User: Here is the target, a STAS domain-containing protein from Chryseobacterium: MIVLNDVELIMPLRSVGLLKDGLFGISQLYFSENYFEATEVIAIKELEKNGDLTIFDLSNDFFSFYNKNHALNPNIAVTDISSVYYAQKYKLTLVSRCKHVGKFASQCDVNICEPIEALKAINANKEQINILEYIMTSIMTN
And here is the starting nanobody: QVQLVETGGGLVQPGGSLRLSCTASGFTVSRKNMTWYRQAPGKQRELVAVITARRNKINYTDSVRGRFTISRDNTKNMVYLQMNSLKPEDTAVYYCNVASRTSWGQGTQVTVSS

A model of the two together, with the target as the first chain:
Amino acid sequence: MIVLNDVELIMPLRSVGLLKDGLFGISQLYFSENYFEATEVIAIKELEKNGDLTIFDLSNDFFSFYNKNHALNPNIAVTDISSVYYAQKYKLTLVSRCKHVGKFASQCDVNICEPIEALKAINANKEQINILEYIMTSIMTN
Amino acid sequence: QVQLVETGGGLVQPGGSLRLSCTASGFTVSRKNMTWYRQAPGKQRELVAVITARRNKINYTDSVRGRFTISRDNTKNMVYLQMNSLKPEDTAVYYCNVASRTSWGQGTQVTVSS
Repeated sequence: MIVLNDVELIMPLRSVGLLKDGLFGISQLYFSENYFEATEVIAIKELEKNGDLTIFDLSNDFFSFYNKNHALNPNIAVTDISSVYYAQKYKLTLVSRCKHVGKFASQCDVNICEPIEALKAINANKEQINILEYIMTSIMTN
Repeated sequence: QVQLVETGGGLVQPGGSLRLSCTASGFTVSRKNMTWYRQAPGKQRELVAVITARRNKINYTDSVRGRFTISRDNTKNMVYLQMNSLKPEDTAVYYCNVASRTSWGQGTQVTVSS
């Protein structure tokens, strides 16, 4: 399992058949109108129900983690810190394109990689990687 | 134009109660993960309570569990923190925020002193 911080990649990963078998998990704190359209929320609920996507529940230990570590980078929101927390708690790799999240994760001894590296690690084929690279470029250049 | 205004702070004796209010504008509180923080003088800001947009899950830091209650009123677009059995250690400036946001309002001062 890999913790995904770049939650905008959920629908792209689904579209190429890579969002399956519990390969990815996200923090519950990404469930807000900041991150998903209403139709996407319906699809994500189905993915959780089918066991294709893991959603990490809010835990008591997260408060201790946040309160200990948030001062390392005051520009990272609680939502992003929670992704790092779940990666640390479950000894999982975090996937993030955000440099601030990456630096924070490293300071918390969390293994971090870019989305393309994660795709290679889960043995995505070349067509899947090429489609996702194109989509990620389009998101960035919007 | 996200704005959050905290009110309801004051001076109270140990064992007393206060209810903090957070008035939100520019967004709908029911659709966000809403948070309360506090910062005592000379200390780092502490996350105190969260109410989630998904399934209204509520949780607290250990030092306030059982004494504080976070809630929201969607008709008034407000978030509350009911604080009971207050202790001198609860003295701080209290802030309301959206979990995804990194900027802060003025907060409201709570002072617990005999």
Where do they meet?

Model: The binder's CDR1 lies along the target's Leu29 and the loop carrying Glu33 and Asn34. CDR2 reaches the target's Phe31, Glu48, Ile55 and Leu58, and joins the framework in covering a helix bearing Phe63 and Tyr66. CDR3 meets the target's Tyr35 and the stretch from Asn75 to Val78. Numbering is sequential along each chain, with no antibody scheme. All structures and outcomes here are computed predictions, not measurements.

User: What happens with R54K and S100V together?

Model: This variant scores far below the starting design. In CDR2, Arg54 originally rests against the target's Phe31 and Ile55 and forms a salt bridge with Glu48. In CDR3, Ser100 hydrogen-bonds to the target's Asn34 and touches Tyr35. Lysine keeps the charge while valine drops the hydroxyl, but the variant has no reliable pose, and neither edit can be singled out.

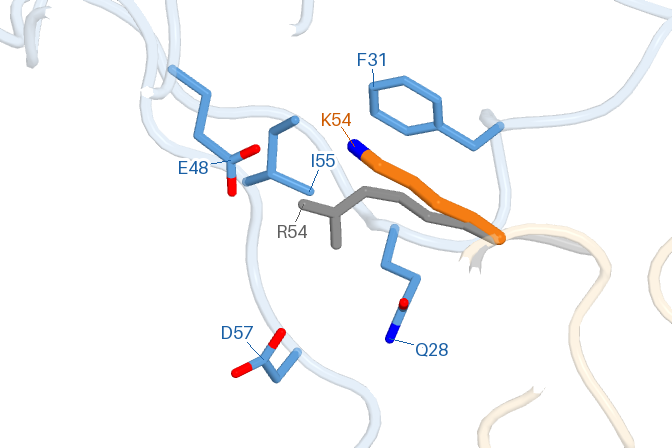
R54K laid onto the earlier design's pose, with the old side chain gray, the new one orange, and target residues including Phe31, Glu48 and Ile55 blue. Each close-up shows one of several predicted models, with close polar atoms joined by dashes; only those that persist from model to model count as bonds in the text.

User: What about T28L?

Model: Predicted affinity is lower. Thr28 in CDR1 only grazes the target's Glu33, and leucine makes no lasting contact. The binder's Thr102 also loses touch with the target's Asn75, but these small changes don't explain the drop.

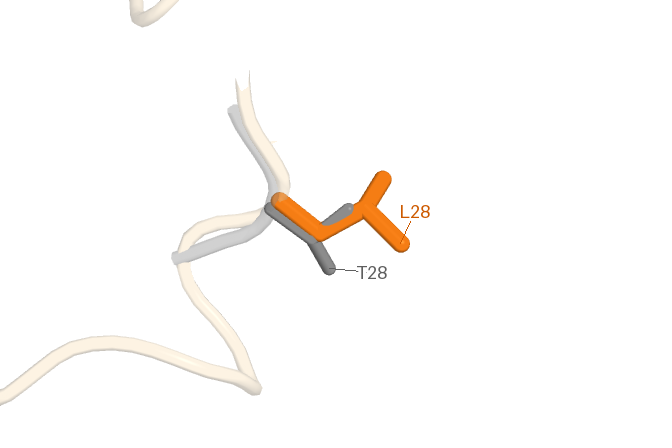
T28L, with no target residue near enough to be drawn.

User: And N59W?

Model: It is predicted to bind much worse. Asn59 in CDR2 fits against the target's Leu58 and Phe63 and hydrogen-bonds to Asn60. With tryptophan, the binder cannot be placed reliably. The large ring probably crowds a spot suited to a small amide.

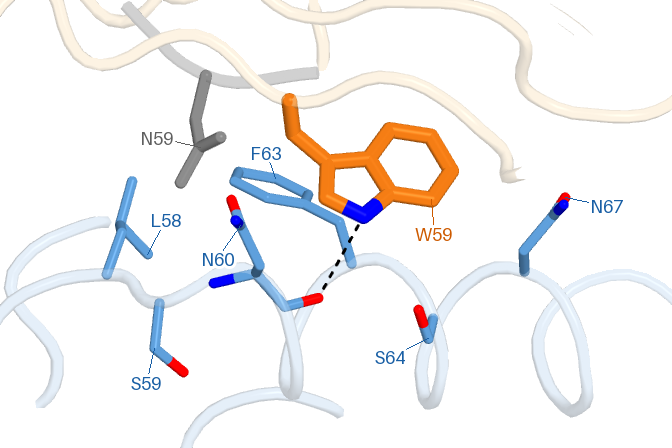
N59W beside the target's Leu58, Asn60 and Phe63.

User: How does V50E fare?

Model: It scores far below the starting design. Val50 in CDR2 sits against the target's Leu58 and Phe63, and glutamate yields no dependable pose. Burying a charge against those hydrophobic side chains is likely to be costly.

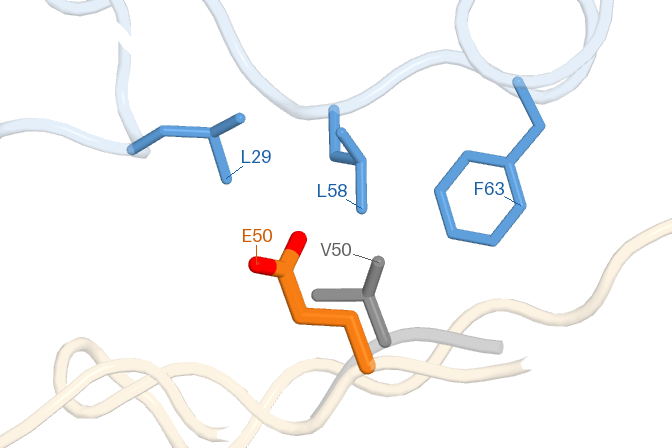
V50E with the target's Leu29, Leu58 and Phe63.

User: What does K32N do?

Model: Predicted affinity is higher, and this becomes the working design. Lys32 in CDR1 has a salt bridge to the target's Glu33 and a hydrogen bond to Asn34. Asparagine trades these for a hydrogen bond to Glu33, and the backbone of the binder's Thr28 now bonds to Glu33 too. The shorter side chain may let CDR1 settle more comfortably against this loop.

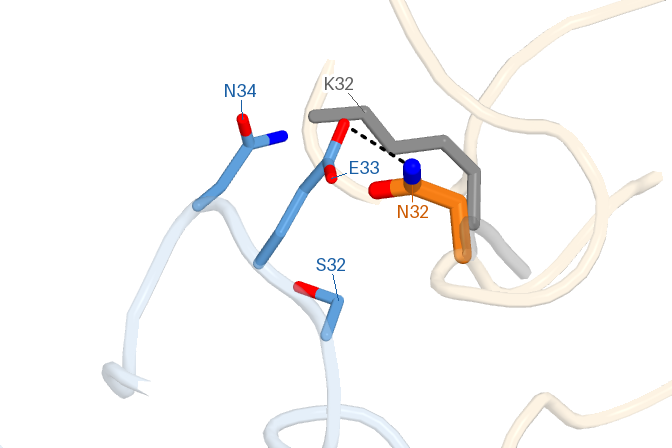
K32N next to the target's Ser32, Glu33 and Asn34.

User: And V50Q?

Model: The variant is predicted to bind much worse than the working design. Valine's fit against the target's Leu58 and Phe63 again gives way to an uncertain pose. Glutamine is neutral, so charge alone cannot explain both results here. The patch seems to need a compact, nonpolar partner.

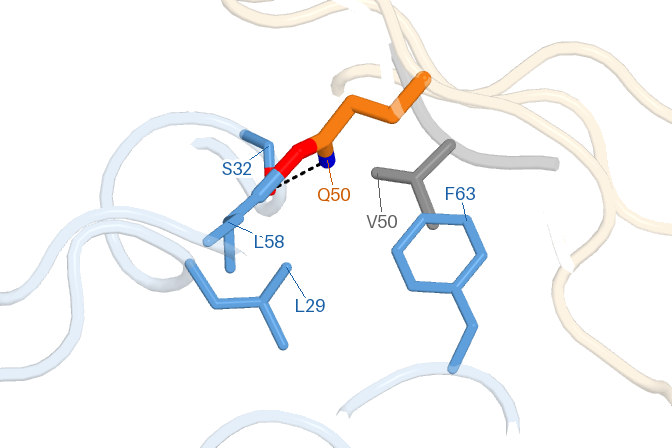
V50Q among the target's Leu29, Ser32, Leu58 and Phe63.

User: What about R54L?

Model: It scores above the working design and is carried forward. Leucine gives up arginine's salt bridges to the target's Glu48 and Asp57, keeps Phe31 and Ile55, and adds contact with Gln28 and Lys45. Nearby, the binder's Arg55 pairs with the target's Asp57, while its Thr52 and Asn59 gain hydrogen bonds to the target's Gln28 and Leu58 backbone, respectively. A shorter side chain without positive charge may sit more easily beside Lys45.

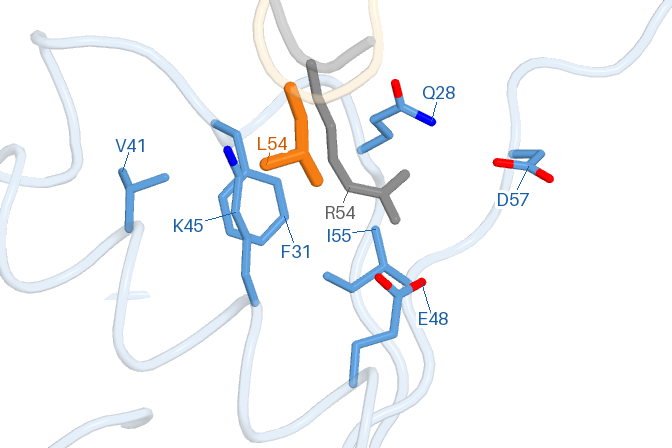
R54L amid the target's Gln28, Phe31, Lys45, Glu48, Ile55 and Asp57.

User: How do R31Y and A53G do together?

Model: The pair is predicted to bind worse. In CDR1, tyrosine keeps Arg31's backbone hydrogen bond to the target's Glu33, but loses the salt bridge and a bond to the Phe36 backbone. In CDR2, glycine removes Ala53's faint contact with the target's Phe31, and the binder's Leu54 shifts from the target's Gln28 and Lys45 toward Ser32 and Val41. Lost polar contacts or a looser CDR2 could be responsible.

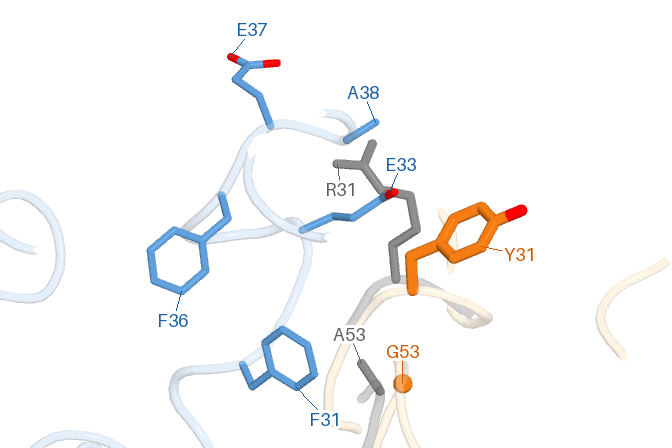
R31Y and A53G with the target's Phe31, Glu33 and Phe36.

User: What about N59L with A99R?

Model: Predicted affinity is much lower. Leu59 still touches the target's Leu58 and Phe63, but cannot make asparagine's hydrogen bonds to Asn60 and the Leu58 backbone. In CDR3, Arg99 reaches the target's Ser32, Tyr35 and Thr79, but loses alanine's backbone bond to Val78. Either edit could account for the fall.

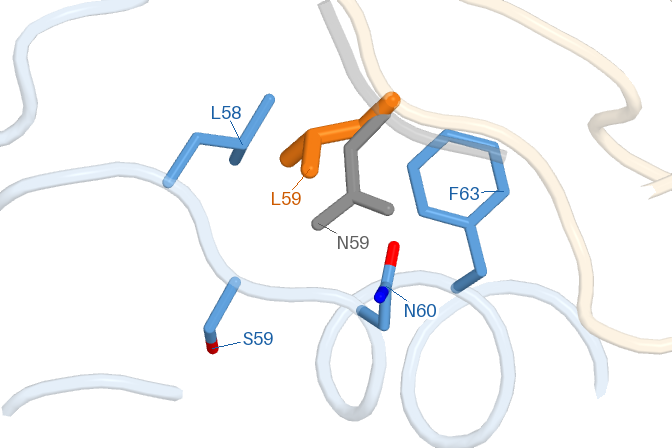
N59L against the target's Leu58, Ser59, Asn60 and Phe63.

User: And A99T alone?

Model: This scores far below the working design. Threonine keeps the backbone bond to the target's Val78 and adds a hydrogen bond to the Leu29 backbone. However, the binder's Tyr37 loses the target's Val78, and its Asn59 loses the bond to the target's Leu58. Even modest extra bulk here may disturb how the binder sits.

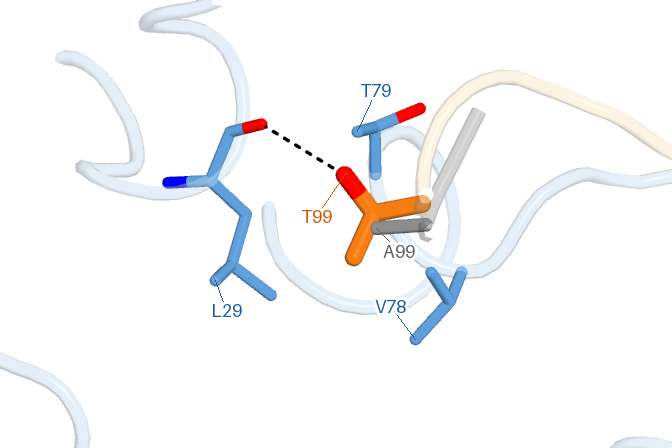
A99T near the target's Leu29, Val78 and Thr79.

User: What comes of N33S plus S100T?

Model: The variant is predicted to bind better, so both edits join the working design. In CDR1, Ser33 keeps asparagine's contact and hydrogen bond with the target's Leu29, and adds a backbone bond to Phe31. Thr100 stays against the target's Tyr35 but loses serine's bond to Asn34. The binder's Asn32 and Ala53 gain contact with the target's Ser32 and Phe31, respectively. That suggests a closer fit to this loop, though the credit can't be divided between the edits.

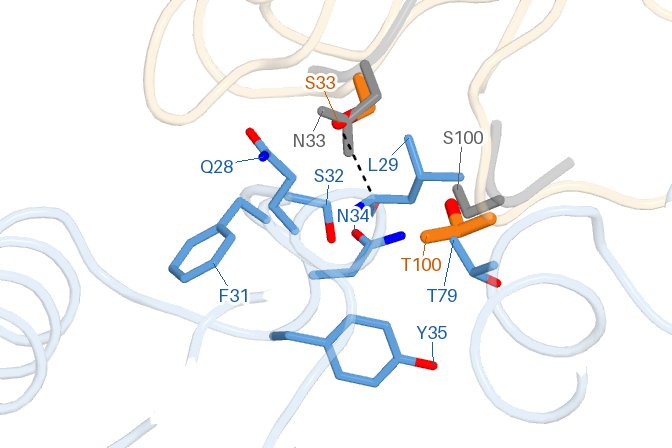
N33S and S100T with the target's Leu29, Phe31, Asn34 and Tyr35.

User: How about L54D?

Model: Predicted affinity is about the same, so leucine stays. Aspartate keeps contact with the target's Phe31, loses Ile55, and forms a salt bridge with Lys45, which may offset the lost nonpolar contact. This position apparently need not be hydrophobic.

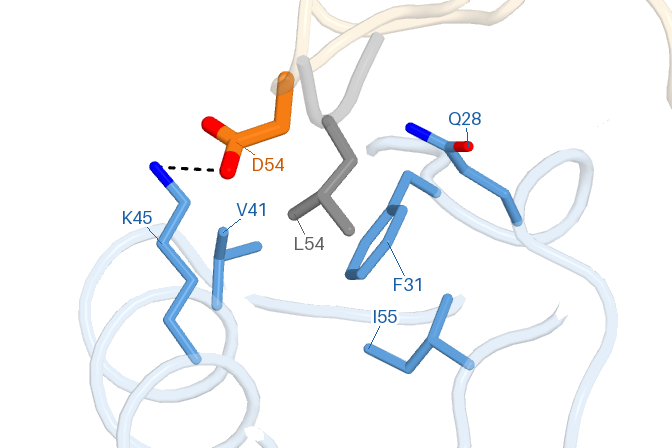
L54D beside the target's Phe31, Lys45 and Ile55.

User: And A99Q?

Model: It is predicted to bind much worse. Ala99 only brushes the target's Leu29 and Ala77 through Thr79. Glutamine touches Thr79 and bonds to the Leu29 backbone, while the binder's Ser33 loses its hold on the target's Leu29 and Phe31. As with threonine, a larger side chain seems to gain contacts at other residues' expense.

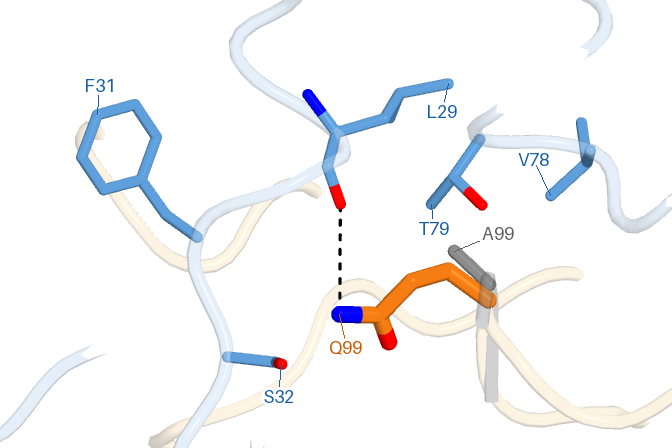
A99Q among the target's Leu29, Phe31, Val78 and Thr79.

User: What does L54I do?

Model: It scores level with the working design and isn't kept. Like leucine, isoleucine touches the target's Phe31 and Lys45, but it exchanges Ile55 for Gln28 and Val41. The site appears to accept either shape.

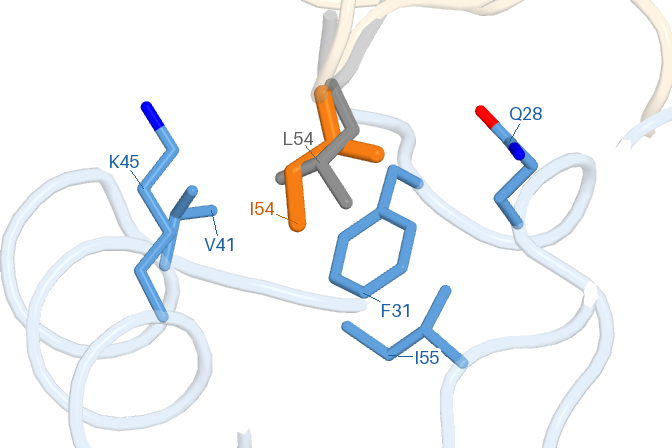
L54I with the target's Gln28, Phe31, Val41, Lys45 and Ile55.

User: What about T28A?

Model: Predicted affinity is essentially unchanged, and threonine stays. The binder's hydrogen bond from this position to the target's Glu33 uses the backbone, so alanine makes it too.

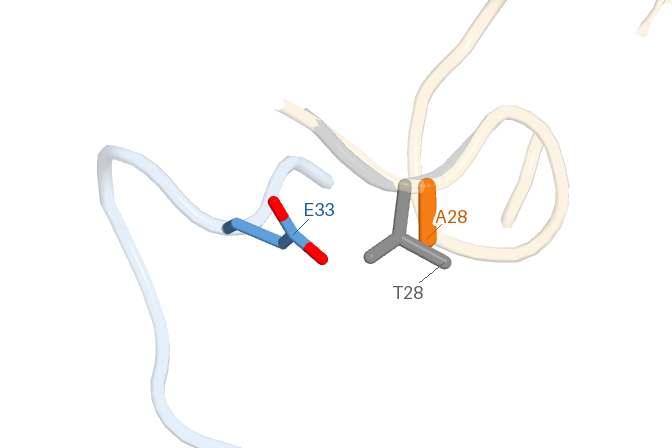
T28A near the target's Glu33.

User: And S33V?

Model: The variant is predicted to bind about as well, and serine is retained. Valine still touches the target's Leu29 but loses the hydrogen bonds to the Leu29 and Phe31 backbones. Those bonds seem dispensable, perhaps because nonpolar contact compensates.

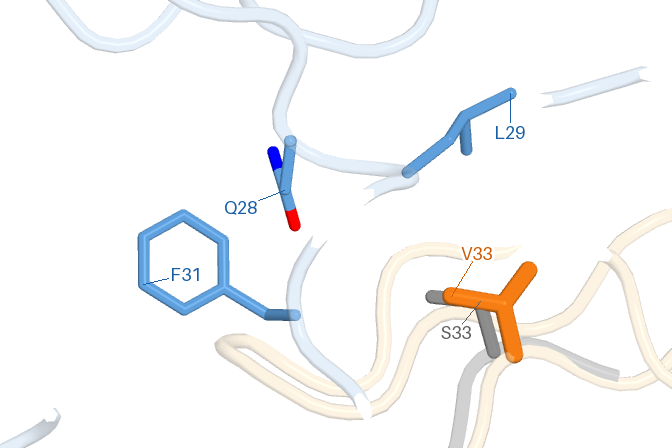
S33V beside the target's Gln28, Leu29 and Phe31.

User: How does R55A fare?

Model: It scores about even, leaving the working design as it is. Arg55 in CDR2 forms a salt bridge with the target's Glu48, whereas alanine has no lasting contact. The bridge probably contributes little, as is common for charge pairs exposed to water.

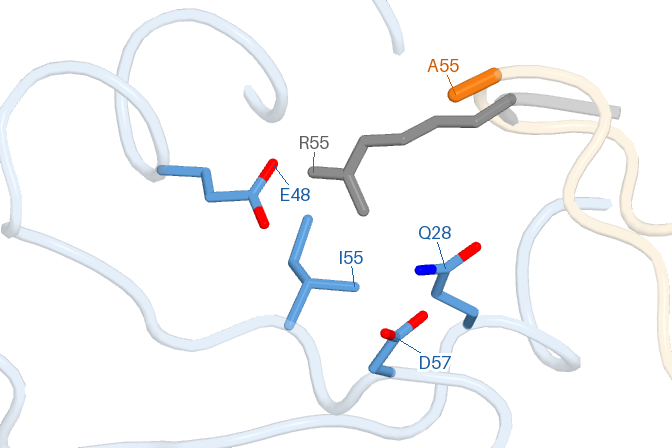
R55A with the target's Gln28, Glu48, Ile55 and Asp57.

User: What about T28K?

Model: Predicted affinity holds steady, and the edit isn't adopted. Lysine keeps the backbone bond to the target's Glu33 without forming a salt bridge. Since both alanine and lysine are tolerated, size alone doesn't explain the leucine result, which comes from an earlier design.

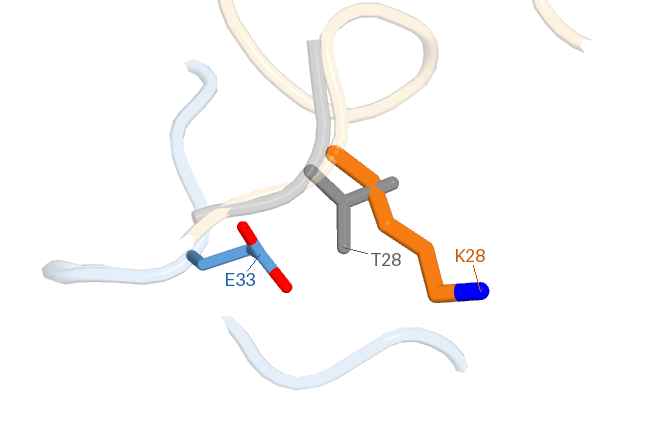
T28K next to the target's Glu33.

User: Which design comes out best overall?

Model: The one carrying K32N, N33S, R54L and S100T. It scores far above the start, and its predicted interface is confident.

Its sequence is: QVQLVETGGGLVQPGGSLRLSCTASGFTVSRNSMTWYRQAPGKQRELVAVITALRNKINYTDSVRGRFTISRDNTKNMVYLQMNSLKPEDTAVYYCNVATRTSWGQGTQVTVSS

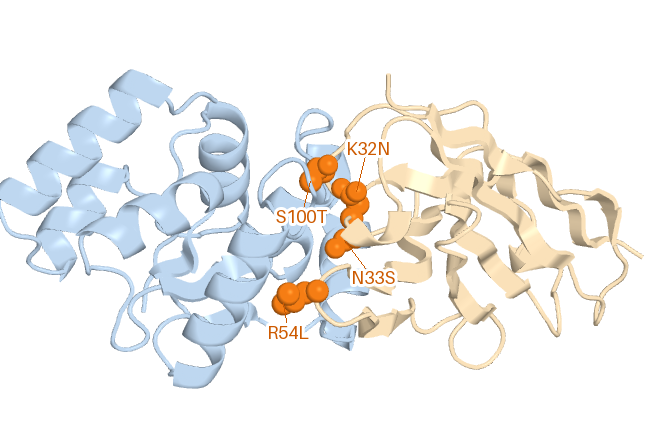
The whole final complex, with the target pale blue, the binder pale orange, and side chains that differ from the start as orange spheres.

User: So what does this target want from a binder?

Model: The predictions favor a compact, nonpolar Val50 against the target's Leu58 and Phe63, alongside an Asn59 that hydrogen-bonds to the target's Asn60 and Leu58 backbone. The binder's framework residues Tyr37, Leu47 and Thr61 cover the target's Phe63 and Tyr66, though no variant tests them.

Along the target's stretch from Leu29 to Tyr35, the predictions favor short side chains on the binder: asparagine at 32, serine or valine at 33, and threonine at 100, whose gain is seen only together with N33S. The binder's Arg31 and Ala53 are best retained, since changing both lowers predicted affinity. At binder position 54, facing the target's Phe31 and Lys45, leucine scores above arginine, and isoleucine or aspartate does about as well as leucine. Binder position 55 tolerates alanine, and 28 tolerates alanine or lysine.

The predictions argue against glutamate or glutamine at binder position 50, a bulky ring at 59, leucine at 28, and growing Ala99, even when that adds a hydrogen bond. Here, a close fit appears to matter more than keeping salt bridges.